Mutations in a minibinder against a bacterial GxxExxY protein

The site on this bacterial GxxExxY protein posed a problem of mixed chemistry. A binder had to cover hydrophobic side chains on a helix and a neighbouring strand, satisfy the hydrogen-bonding groups of that strand's backbone, and accommodate charges of both signs nearby. All structures and outcomes described here were computed, and none was tested experimentally.

Target sequence: MSTGSLIHSEISKAIIGSAMTVLNTLKPGLSEKAYENALVIELRKRGHQVNQQKRHDVFYDGILIDTLIPDMIVDELVIADPKVKDDFTPTDQAQVIGYLAISGLKLALLLNFKHADLQWKRVVR

Starting binder, 86 residues: MKVKIEDIDDPEKAKEIAEELYEELKDIKKLNIPNTSSFDRQYIKKYKNKEVVLTPEDMMILLQNIEFKYPELLGKKVDELIKRLQ

The predicted pose of the binder on its target:
């Protein structure tokens, strides 16, 4: 673990900045899916590749046991996980850690659109 | 350092705040870069329109938020500061 290193800093700046623009434009009060869709649009307008709802199958001894679907993967490197809730929970963090483990990625961003100011958290595996 | 949190919604005031934050942080030798958006959301919301005294960690959170909101406001200075502090 690199505790002193900020990985994928340019991508994370783009994601968080785009999310701030989305929230400032739309204001609080919409569904989680609305902010997800708007964030995908904004990121693509800024030139980023976004894979929305990409399926990741989980196997145990060759048997499919689960399918994980992160909301979006940006530039094939960073997971972005939009939320509309009062605050992030340990369950939210555990879920994105699971996404990172299965996808092989190292950075996920939790993004909360519930409030007037964007709440964000970087989760590093 | 003291700031009024709502001033970051004004780009000109946000630039002045960011420059002051950078000057306070540029000579610090070691600081863990915060991975979250909020310093103390309870205190900030409670003290809206009041000056807030910031720790170095809080200063870095605010500087990151300004950089996210207004990219290129300080050019590459914030990126270079974060790299040095890591």
């Amino acid at each position: 673990m690199s505790t002193g290193s900020l990985i994928h800093s340019e991508i994370s700046k783009a994601i968080i900045g785009s999310a701030m623009t989305v929230l400032n434009t739309l204001k609080p009060g919409l569904s989680e899916k609305a902010y997800e869709n708007a964030l995908v649009i904004e990121l693509r307008k800024r030139g980023h590749q976004v894979n929305q709802q990409k399926r990741h199958d989980v196997f145990y001894d060759g048997i499919l046991i689960d399918t994980l679907i992160p909301d979006m993967i940006v530039d094939e490197l960073v997971i972005a996980d939009p939320k509309v809730k009062d605050d992030f929970t340990p369950t939210d963090q555990a879920q994105v850690i699971g996404y990172l483990a299965i996808s092989g990625l190292k950075l996920a961003l939790l993004l909360n659109f519930k409030h007037a100011d964007l709440q964000w958290k970087r989760v590093v595996r | 350092m003291k700031v009024k949190i709502e001033d970051i919604d004004d780009p000109e005031k946000a630039k002045e705040i960011a420059e002051e934050l950078y000057e306070e942080l540029k000579d610090i030798k070691k600081l863990n870069i915060p991975n979250t958006s909020s310093f103390d959301r309870q205190y900030i919301k409670k003290y809206k329109n009041k000056e807030v005294v910031l720790t170095p960690e809080d200063m870095m959170i605010l500087l990151q938020n300004i950089e996210f909101k207004y990219p290129e406001l300080l050019g590459k200075k914030v990126d270079e500061l974060i790299k040095r502090l890591q």

The target presented Glu10, Lys13, Ile16 and Met20 on the helix, Gln119 to Arg122 on the strand, and His115, Asp117 and Leu118 on the preceding loop. In the starting model, a binder loop from Pro34 to Ser37 ran along the strand, while Gln64, Asn65 and Phe68 of binder helix 4 gathered around target Trp120. The binder's C-terminal end reached target Leu6. Each mutant below was made from the running best and compared with it; all mutations were in the binder.

(1) S37N + F68Y strengthened the modelled interaction and became the running best. Like the serine before it, loop residue Asn37 paired with the backbone of target Trp120, but it also hydrogen-bonded to the backbone of Leu118. In helix 4, Tyr68 retained the phenylalanine's contacts with target Lys13, Ile16, Met20 and Trp120 and added a hydrogen bond to Arg122. Binder Thr36 also engaged the target's Trp120 backbone and Lys121. Both mutations added polar contacts without sacrificing existing ones, although their contributions could not be separated.

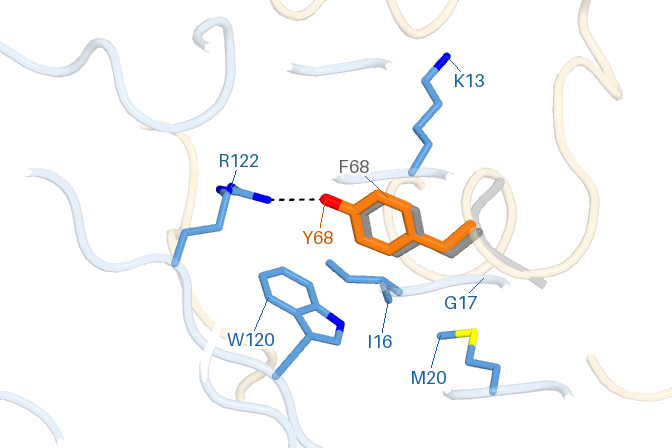
F68Y is shown with target Lys13, Ile16, Met20, Trp120 and Arg122, with the old side chain in gray, the new one in orange and target residues in blue. These views use one predicted model apiece and draw its polar contacts as dashes; the description keeps to bonds found in a majority of the models.

(2) E67L + Y68F was predicted to bind much more weakly and was discarded. No reliable binding geometry emerged, so its contacts could not be read. Leucine could not reproduce the salt bridge from Glu67, in helix 4, to target Lys13, and phenylalanine lacked the hydroxyl that had reached Arg122. Because the starting design had accommodated Phe68, suspicion fell mainly on the loss of Glu67.

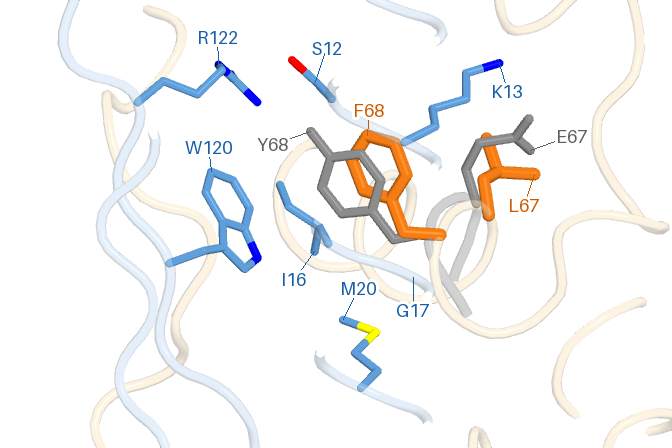
Y68F and E67L are overlaid on the earlier pose, with target Lys13, Ile16, Met20, Trp120 and Arg122.

(3) With N32K + D40Y, the modelled interaction grew stronger, and both mutations were carried forward. Neither loop position 32 nor position 40 in helix 3 touched the target consistently, before or after, so the contacts did not explain the gain. Removing an aspartate may have eased longer-range repulsion from acidic target residues such as Asp117.

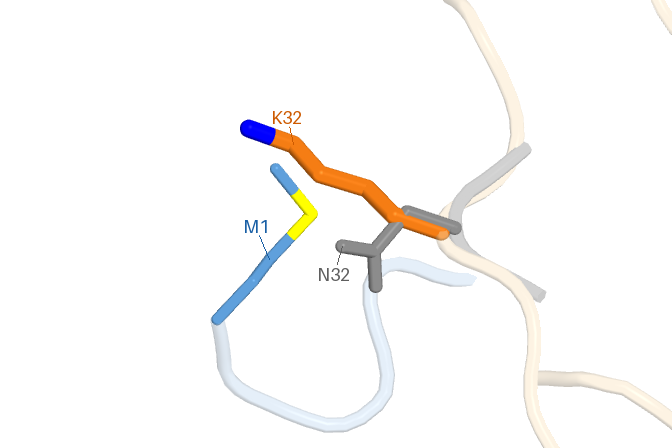
N32K is shown with target Met1.

(4) R41M + N65H was predicted to bind more tightly and replaced the running best. Arg41 in helix 3 had touched and hydrogen-bonded to target His115; Met41 gave up that bond but lay across His115, Asp117 and Gln119. In helix 4, His65 preserved the asparagine's hydrogen bond to target Trp120 and also contacted Met20. A flexible, uncharged chain and a polar ring plausibly covered more of the surface, though neither was tested alone.

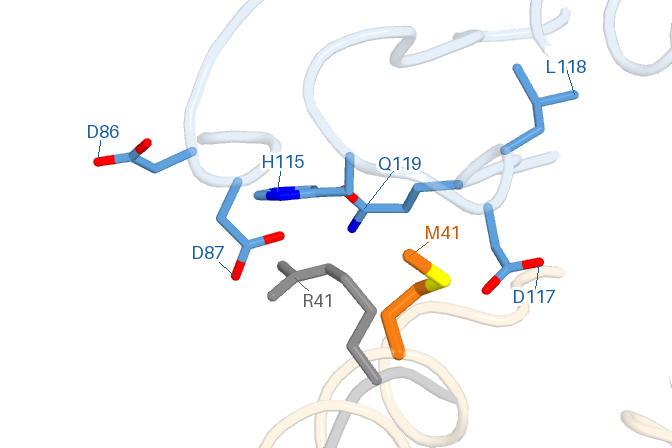
R41M is shown with target Asp86, Asp87, His115, Asp117, Leu118 and Gln119.

(5) K30E + T55N left the modelled interaction essentially unchanged and was not adopted. Both positions lay in binder loops and had no persistent contact with the target in either form, consistent with the indifference to a charge reversal at position 30.

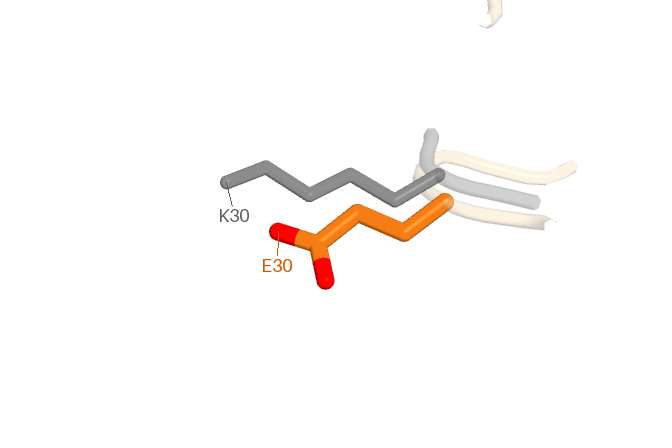
K30E is shown with no target residue close enough to be drawn.

(6) Tighter binding was predicted for I5L + T55N + I61V, which became the running best. Binder positions 5, in helix 1, and 55 remained out of steady contact, and position 61 in helix 4 only grazed target Trp120 as either residue. The differences appeared elsewhere: binder Tyr40 gained a hydrogen bond to target Asp117, Met41 reached Leu118, and His65 settled against Trp120. Binder Ser38 lost its hydrogen bond to target Gln119, and Ile44 its contact with Asp117. These conservative mutations may have adjusted how the binder's helices sat against the site, but the responsible mutation was not identified.

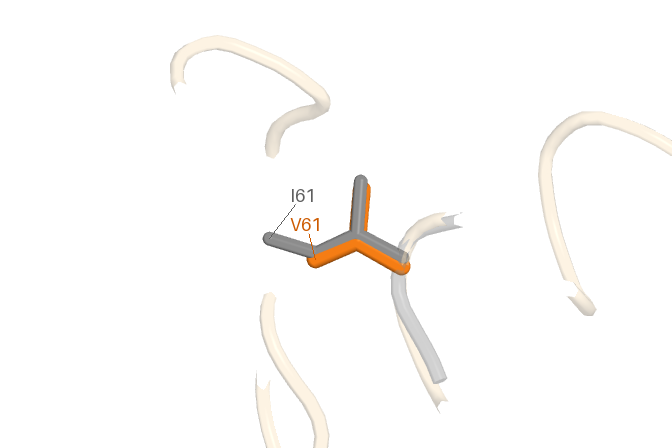
I61V is shown with no target residue near enough to appear.

(7) E67Q + K69F weakened the modelled interaction greatly and was set aside. The binder could not be placed with confidence. Glutamine kept the approximate shape of Glu67 but not the charge that had paired with target Lys13, while a rigid ring replaced the flexible Lys69 chain that had rested on target Met20. Either change in helix 4 could have been responsible.

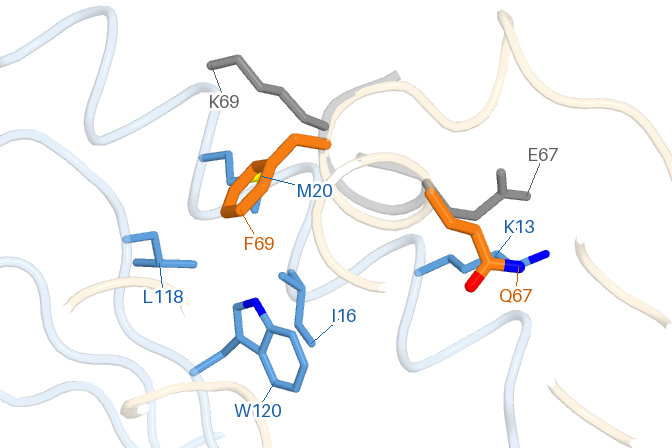
K69F and E67Q are overlaid on the earlier pose, with target Lys13, Ile16, Met20, Leu118 and Trp120.

(8) Y40I + M41K was predicted to bind far more weakly, and the running best stood. Ile40 lost the tyrosine's hydrogen bond and packing with target Asp117. Lys41 still touched target His115 but left Asp117, Leu118 and Gln119, instead forming a salt bridge with target Asp87 and a hydrogen bond to the backbone of target Asp86. Binder Gln64 and His65 also ceased to lie against Trp120. The new charge pair apparently did not compensate for the surface left uncovered.

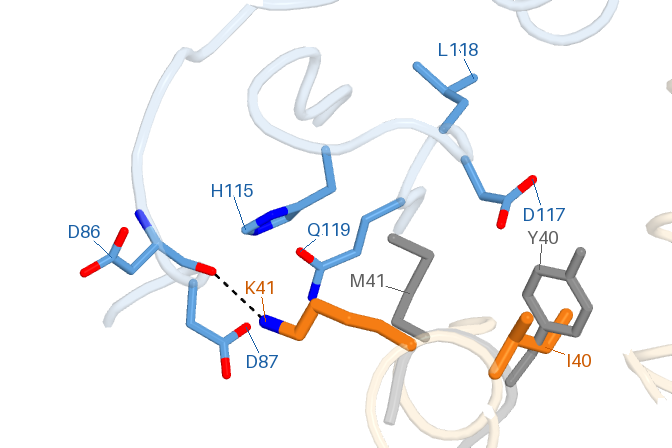
M41K and Y40I are shown with target Asp86, Asp87, His115, Asp117, Leu118 and Gln119.

(9) For E67I + I82F, the modelled interaction was much weaker, and neither mutation was kept. Ile67 only brushed target Lys13, where glutamate had formed a salt bridge. In helix 5, Phe82 hardly reached target Leu6, against which isoleucine had fitted, so a larger hydrophobic group did not give more contact. Hydrogen bonds from binder Pro34 and Gln64 to target Arg122 also disappeared, as did the packing of His65 against Trp120, suggesting a disturbance beyond the mutated positions.

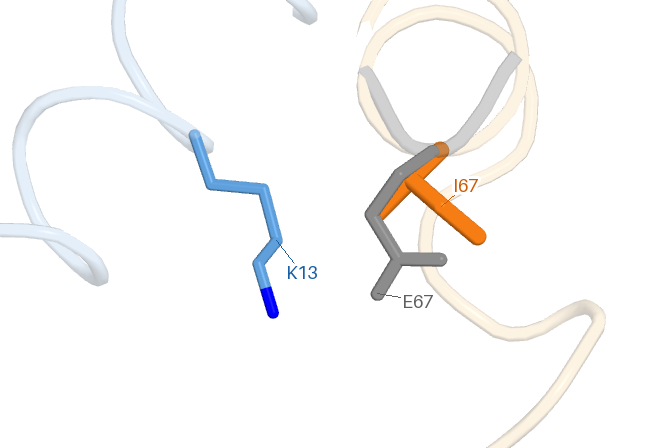
E67I is shown with target Lys13.

(10) Y68N + I82V also weakened the modelled interaction sharply and was dropped. Tyr68 had spanned target Lys13, Ile16, Met20 and Trp120 and bonded to Arg122, whereas the small, polar Asn68 touched only Met20. The shorter Val82 made only marginal contact with target Leu6. Binder Gln64 lost its hold on Trp120 and Arg122, and Tyr40 its bond to Asp117. The missing ring was the likelier cause, given the area it had covered, but it was not isolated.

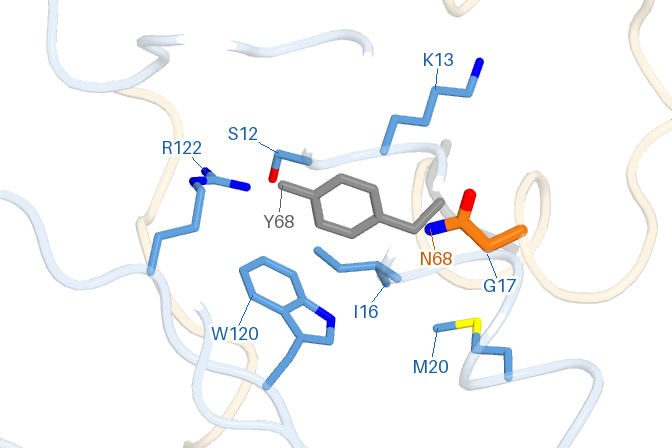
Y68N is shown with target Lys13, Ile16, Met20, Trp120 and Arg122.

(11) N35A + S38R was predicted to bind about as tightly as the running best, which was retained. Ala35 lost the asparagine's side-chain hydrogen bonds to target Ser5 and Arg122 but kept the backbone pairing and packing with Arg122. In helix 3, Arg38 formed a salt bridge with target Asp87, where serine had only skimmed Gln119, and binder Gln86 gained a bond to the backbone of target Leu6. Gains and losses may have cancelled, or these side-chain bonds may have mattered little.

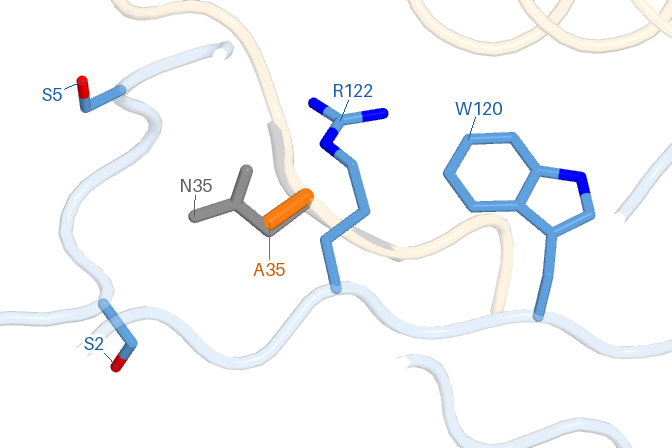
N35A is shown with target Ser2, Ser5, Trp120 and Arg122.

(12) Predicted binding was far weaker for H65Y + Y68M, which was rejected. The model gave no dependable arrangement of the complex. His65 and Tyr68 had both covered target Met20 and Trp120, with hydrogen bonds to Trp120 and Arg122, respectively. Tyrosine may have been too long for position 65, and methionine offered neither a flat ring nor a hydroxyl at position 68.

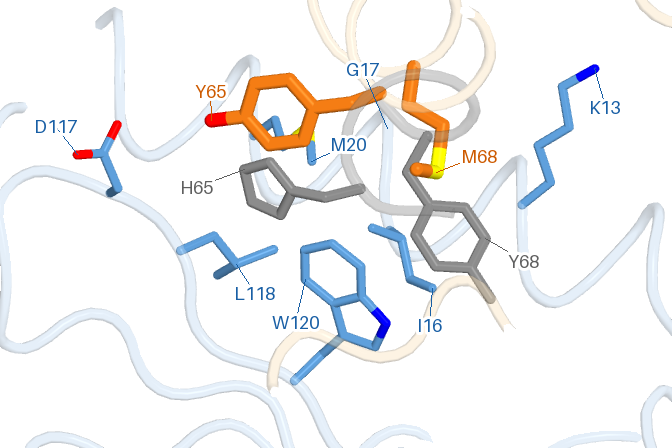
Y68M and H65Y are shown with target Lys13, Ile16, Met20, Leu118 and Trp120.

(13) M41I + K45Y made the modelled interaction much weaker and was not carried forward. Ile41 kept contact with target Asp117 and Gln119 but not with His115 or Leu118, presumably because its branched chain lacked the reach of methionine. Position 45 in helix 3 had no lasting target contact as lysine or tyrosine. Binder Asn35 and Gln64 also lost hydrogen bonds to target Arg122, and Tyr40 lost its bond to Asp117.

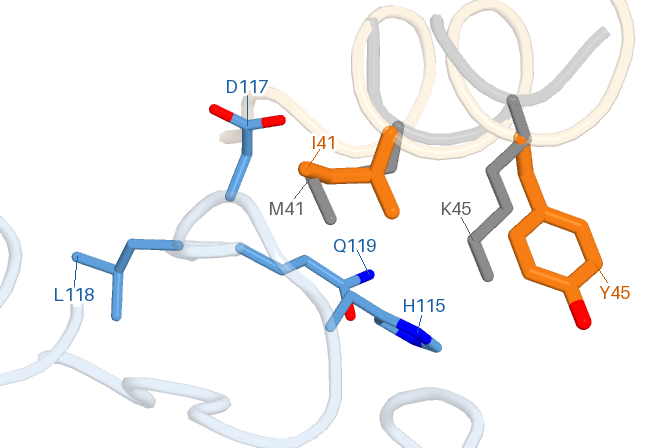
M41I and K45Y are shown with target His115, Asp117, Leu118 and Gln119.

(14) M41L + K45L + Q86V was likewise predicted to bind much more weakly and was discarded. Its placement on the target was too uncertain for contacts to be assigned. Met41 had covered target His115, Asp117, Leu118 and Gln119, whereas terminal Gln86 had touched only Gly4 and Lys45 had made no regular contact. A poor fit of branched leucine at position 41 would agree with the isoleucine mutant, but the other mutations could have contributed.

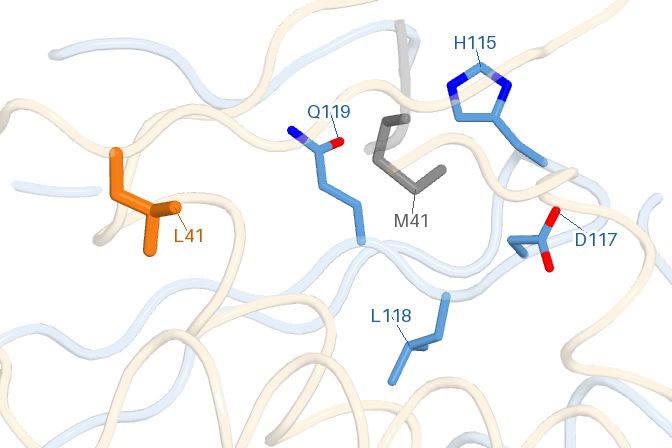
M41L is overlaid on the earlier pose, with target His115, Asp117, Leu118 and Gln119.

(15) E67Y + Y68K greatly weakened the modelled interaction, leaving the running best in place. No well-defined complex was obtained. The mutant lacked both the acidic partner of target Lys13 and the ring that had covered Ile16, Met20 and Trp120. Lys68 would also have brought positive charge near target Lys13 and Arg122, which was probably unfavorable.

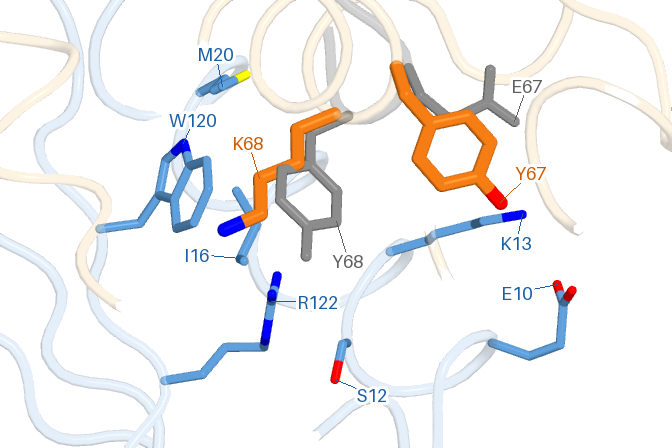
Y68K and E67Y are overlaid on the earlier pose, with target Glu10, Lys13, Ile16, Met20, Trp120 and Arg122.

(16) N35E + Q86F was predicted to bind more weakly and was not kept. Glu35 maintained the backbone pairing with target Arg122 and formed a salt bridge to it, but lost the bond to target Ser5. Binder Phe86 sat only loosely near target Gly4, Ser5 and Leu6, whereas glutamine had rested against Gly4. Binder Pro34 and Gln64 lost their bonds to Arg122, and Gln64 its contact with Trp120. The new salt bridge may have drawn the arginine away from its other partners.

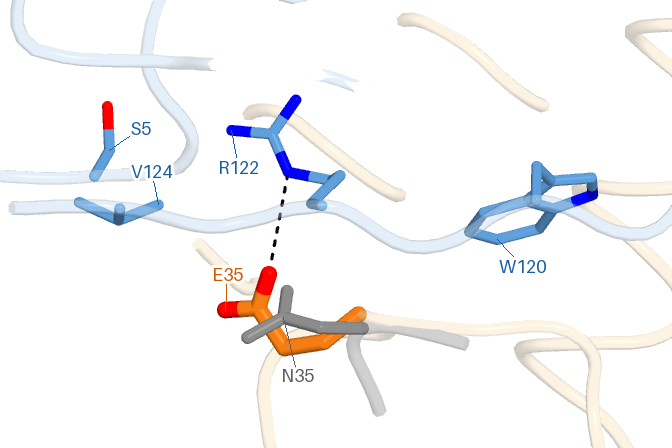
N35E is shown with target Ser5, Trp120, Arg122 and Val124.

(17) With Y40F + Q86D, the modelled interaction became weaker, and the running best was unchanged. Phe40, lacking the hydroxyl, no longer held target Asp117. Binder Asp86 exchanged contact with target Gly4 for Thr3 and Leu6 and hydrogen-bonded to Ser5. Binder Ser38 regained its bond to target Gln119, while His65 stopped lying against Trp120. The result suggested that the tyrosine hydroxyl was useful, although the terminal mutation confounded the comparison.

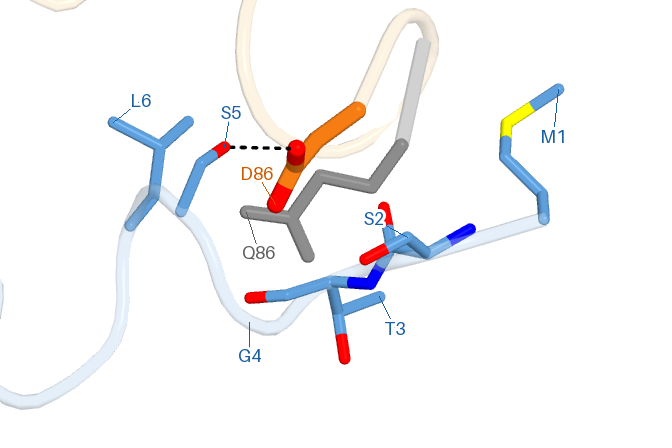
Q86D is shown with target Met1, Ser2, Thr3, Gly4, Ser5 and Leu6.

The best design overall was mutant 6, which carried I5L + N32K + S37N + D40Y + R41M + T55N + I61V + N65H + F68Y. It was predicted to bind much more tightly than the starting design, with a confidently modelled interface.

Final sequence: MKVKLEDIDDPEKAKEIAEELYEELKDIKKLKIPNTNSFYMQYIKKYKNKEVVLNPEDMMVLLQHIEYKYPELLGKKVDELIKRLQ

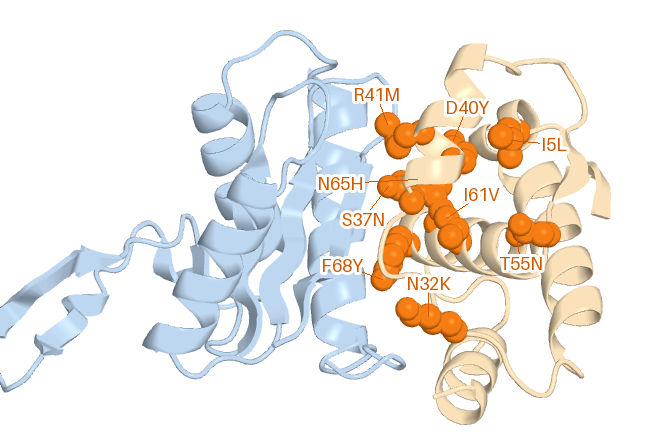
The final complex is shown with the target in pale blue, the binder in pale orange and side chains that differ from the start as orange spheres.

Although no mutation was tested singly, the predictions favored a binder built around target Trp120. On helix 4, they favored an aromatic residue at position 68, preferably tyrosine, to cover the hydrophobic patch and reach target Arg122. Beside it, histidine at 65 and glutamine at 64 combined packing with hydrogen bonds, and glutamate at 67 paired with target Lys13. They also favored backbone pairing between the binder loop and the target strand, with asparagine at 37 and some freedom in the side chain at 35. On helix 3, tyrosine at 40 suited target Asp117, and an unbranched, uncharged methionine at 41 suited the stretch from His115 to Gln119. Isoleucine at 82 fitted target Leu6 better than phenylalanine or valine.

The changes to avoid were those that accompanied weaker predicted binding: removing the charge at 67, the ring at 68 or the hydroxyl at 40, and placing a branched or positively charged residue at 41. New salt bridges at the margins brought no predicted gain in the mutants that formed them, particularly when contacts around target Trp120 and Arg122 were lost.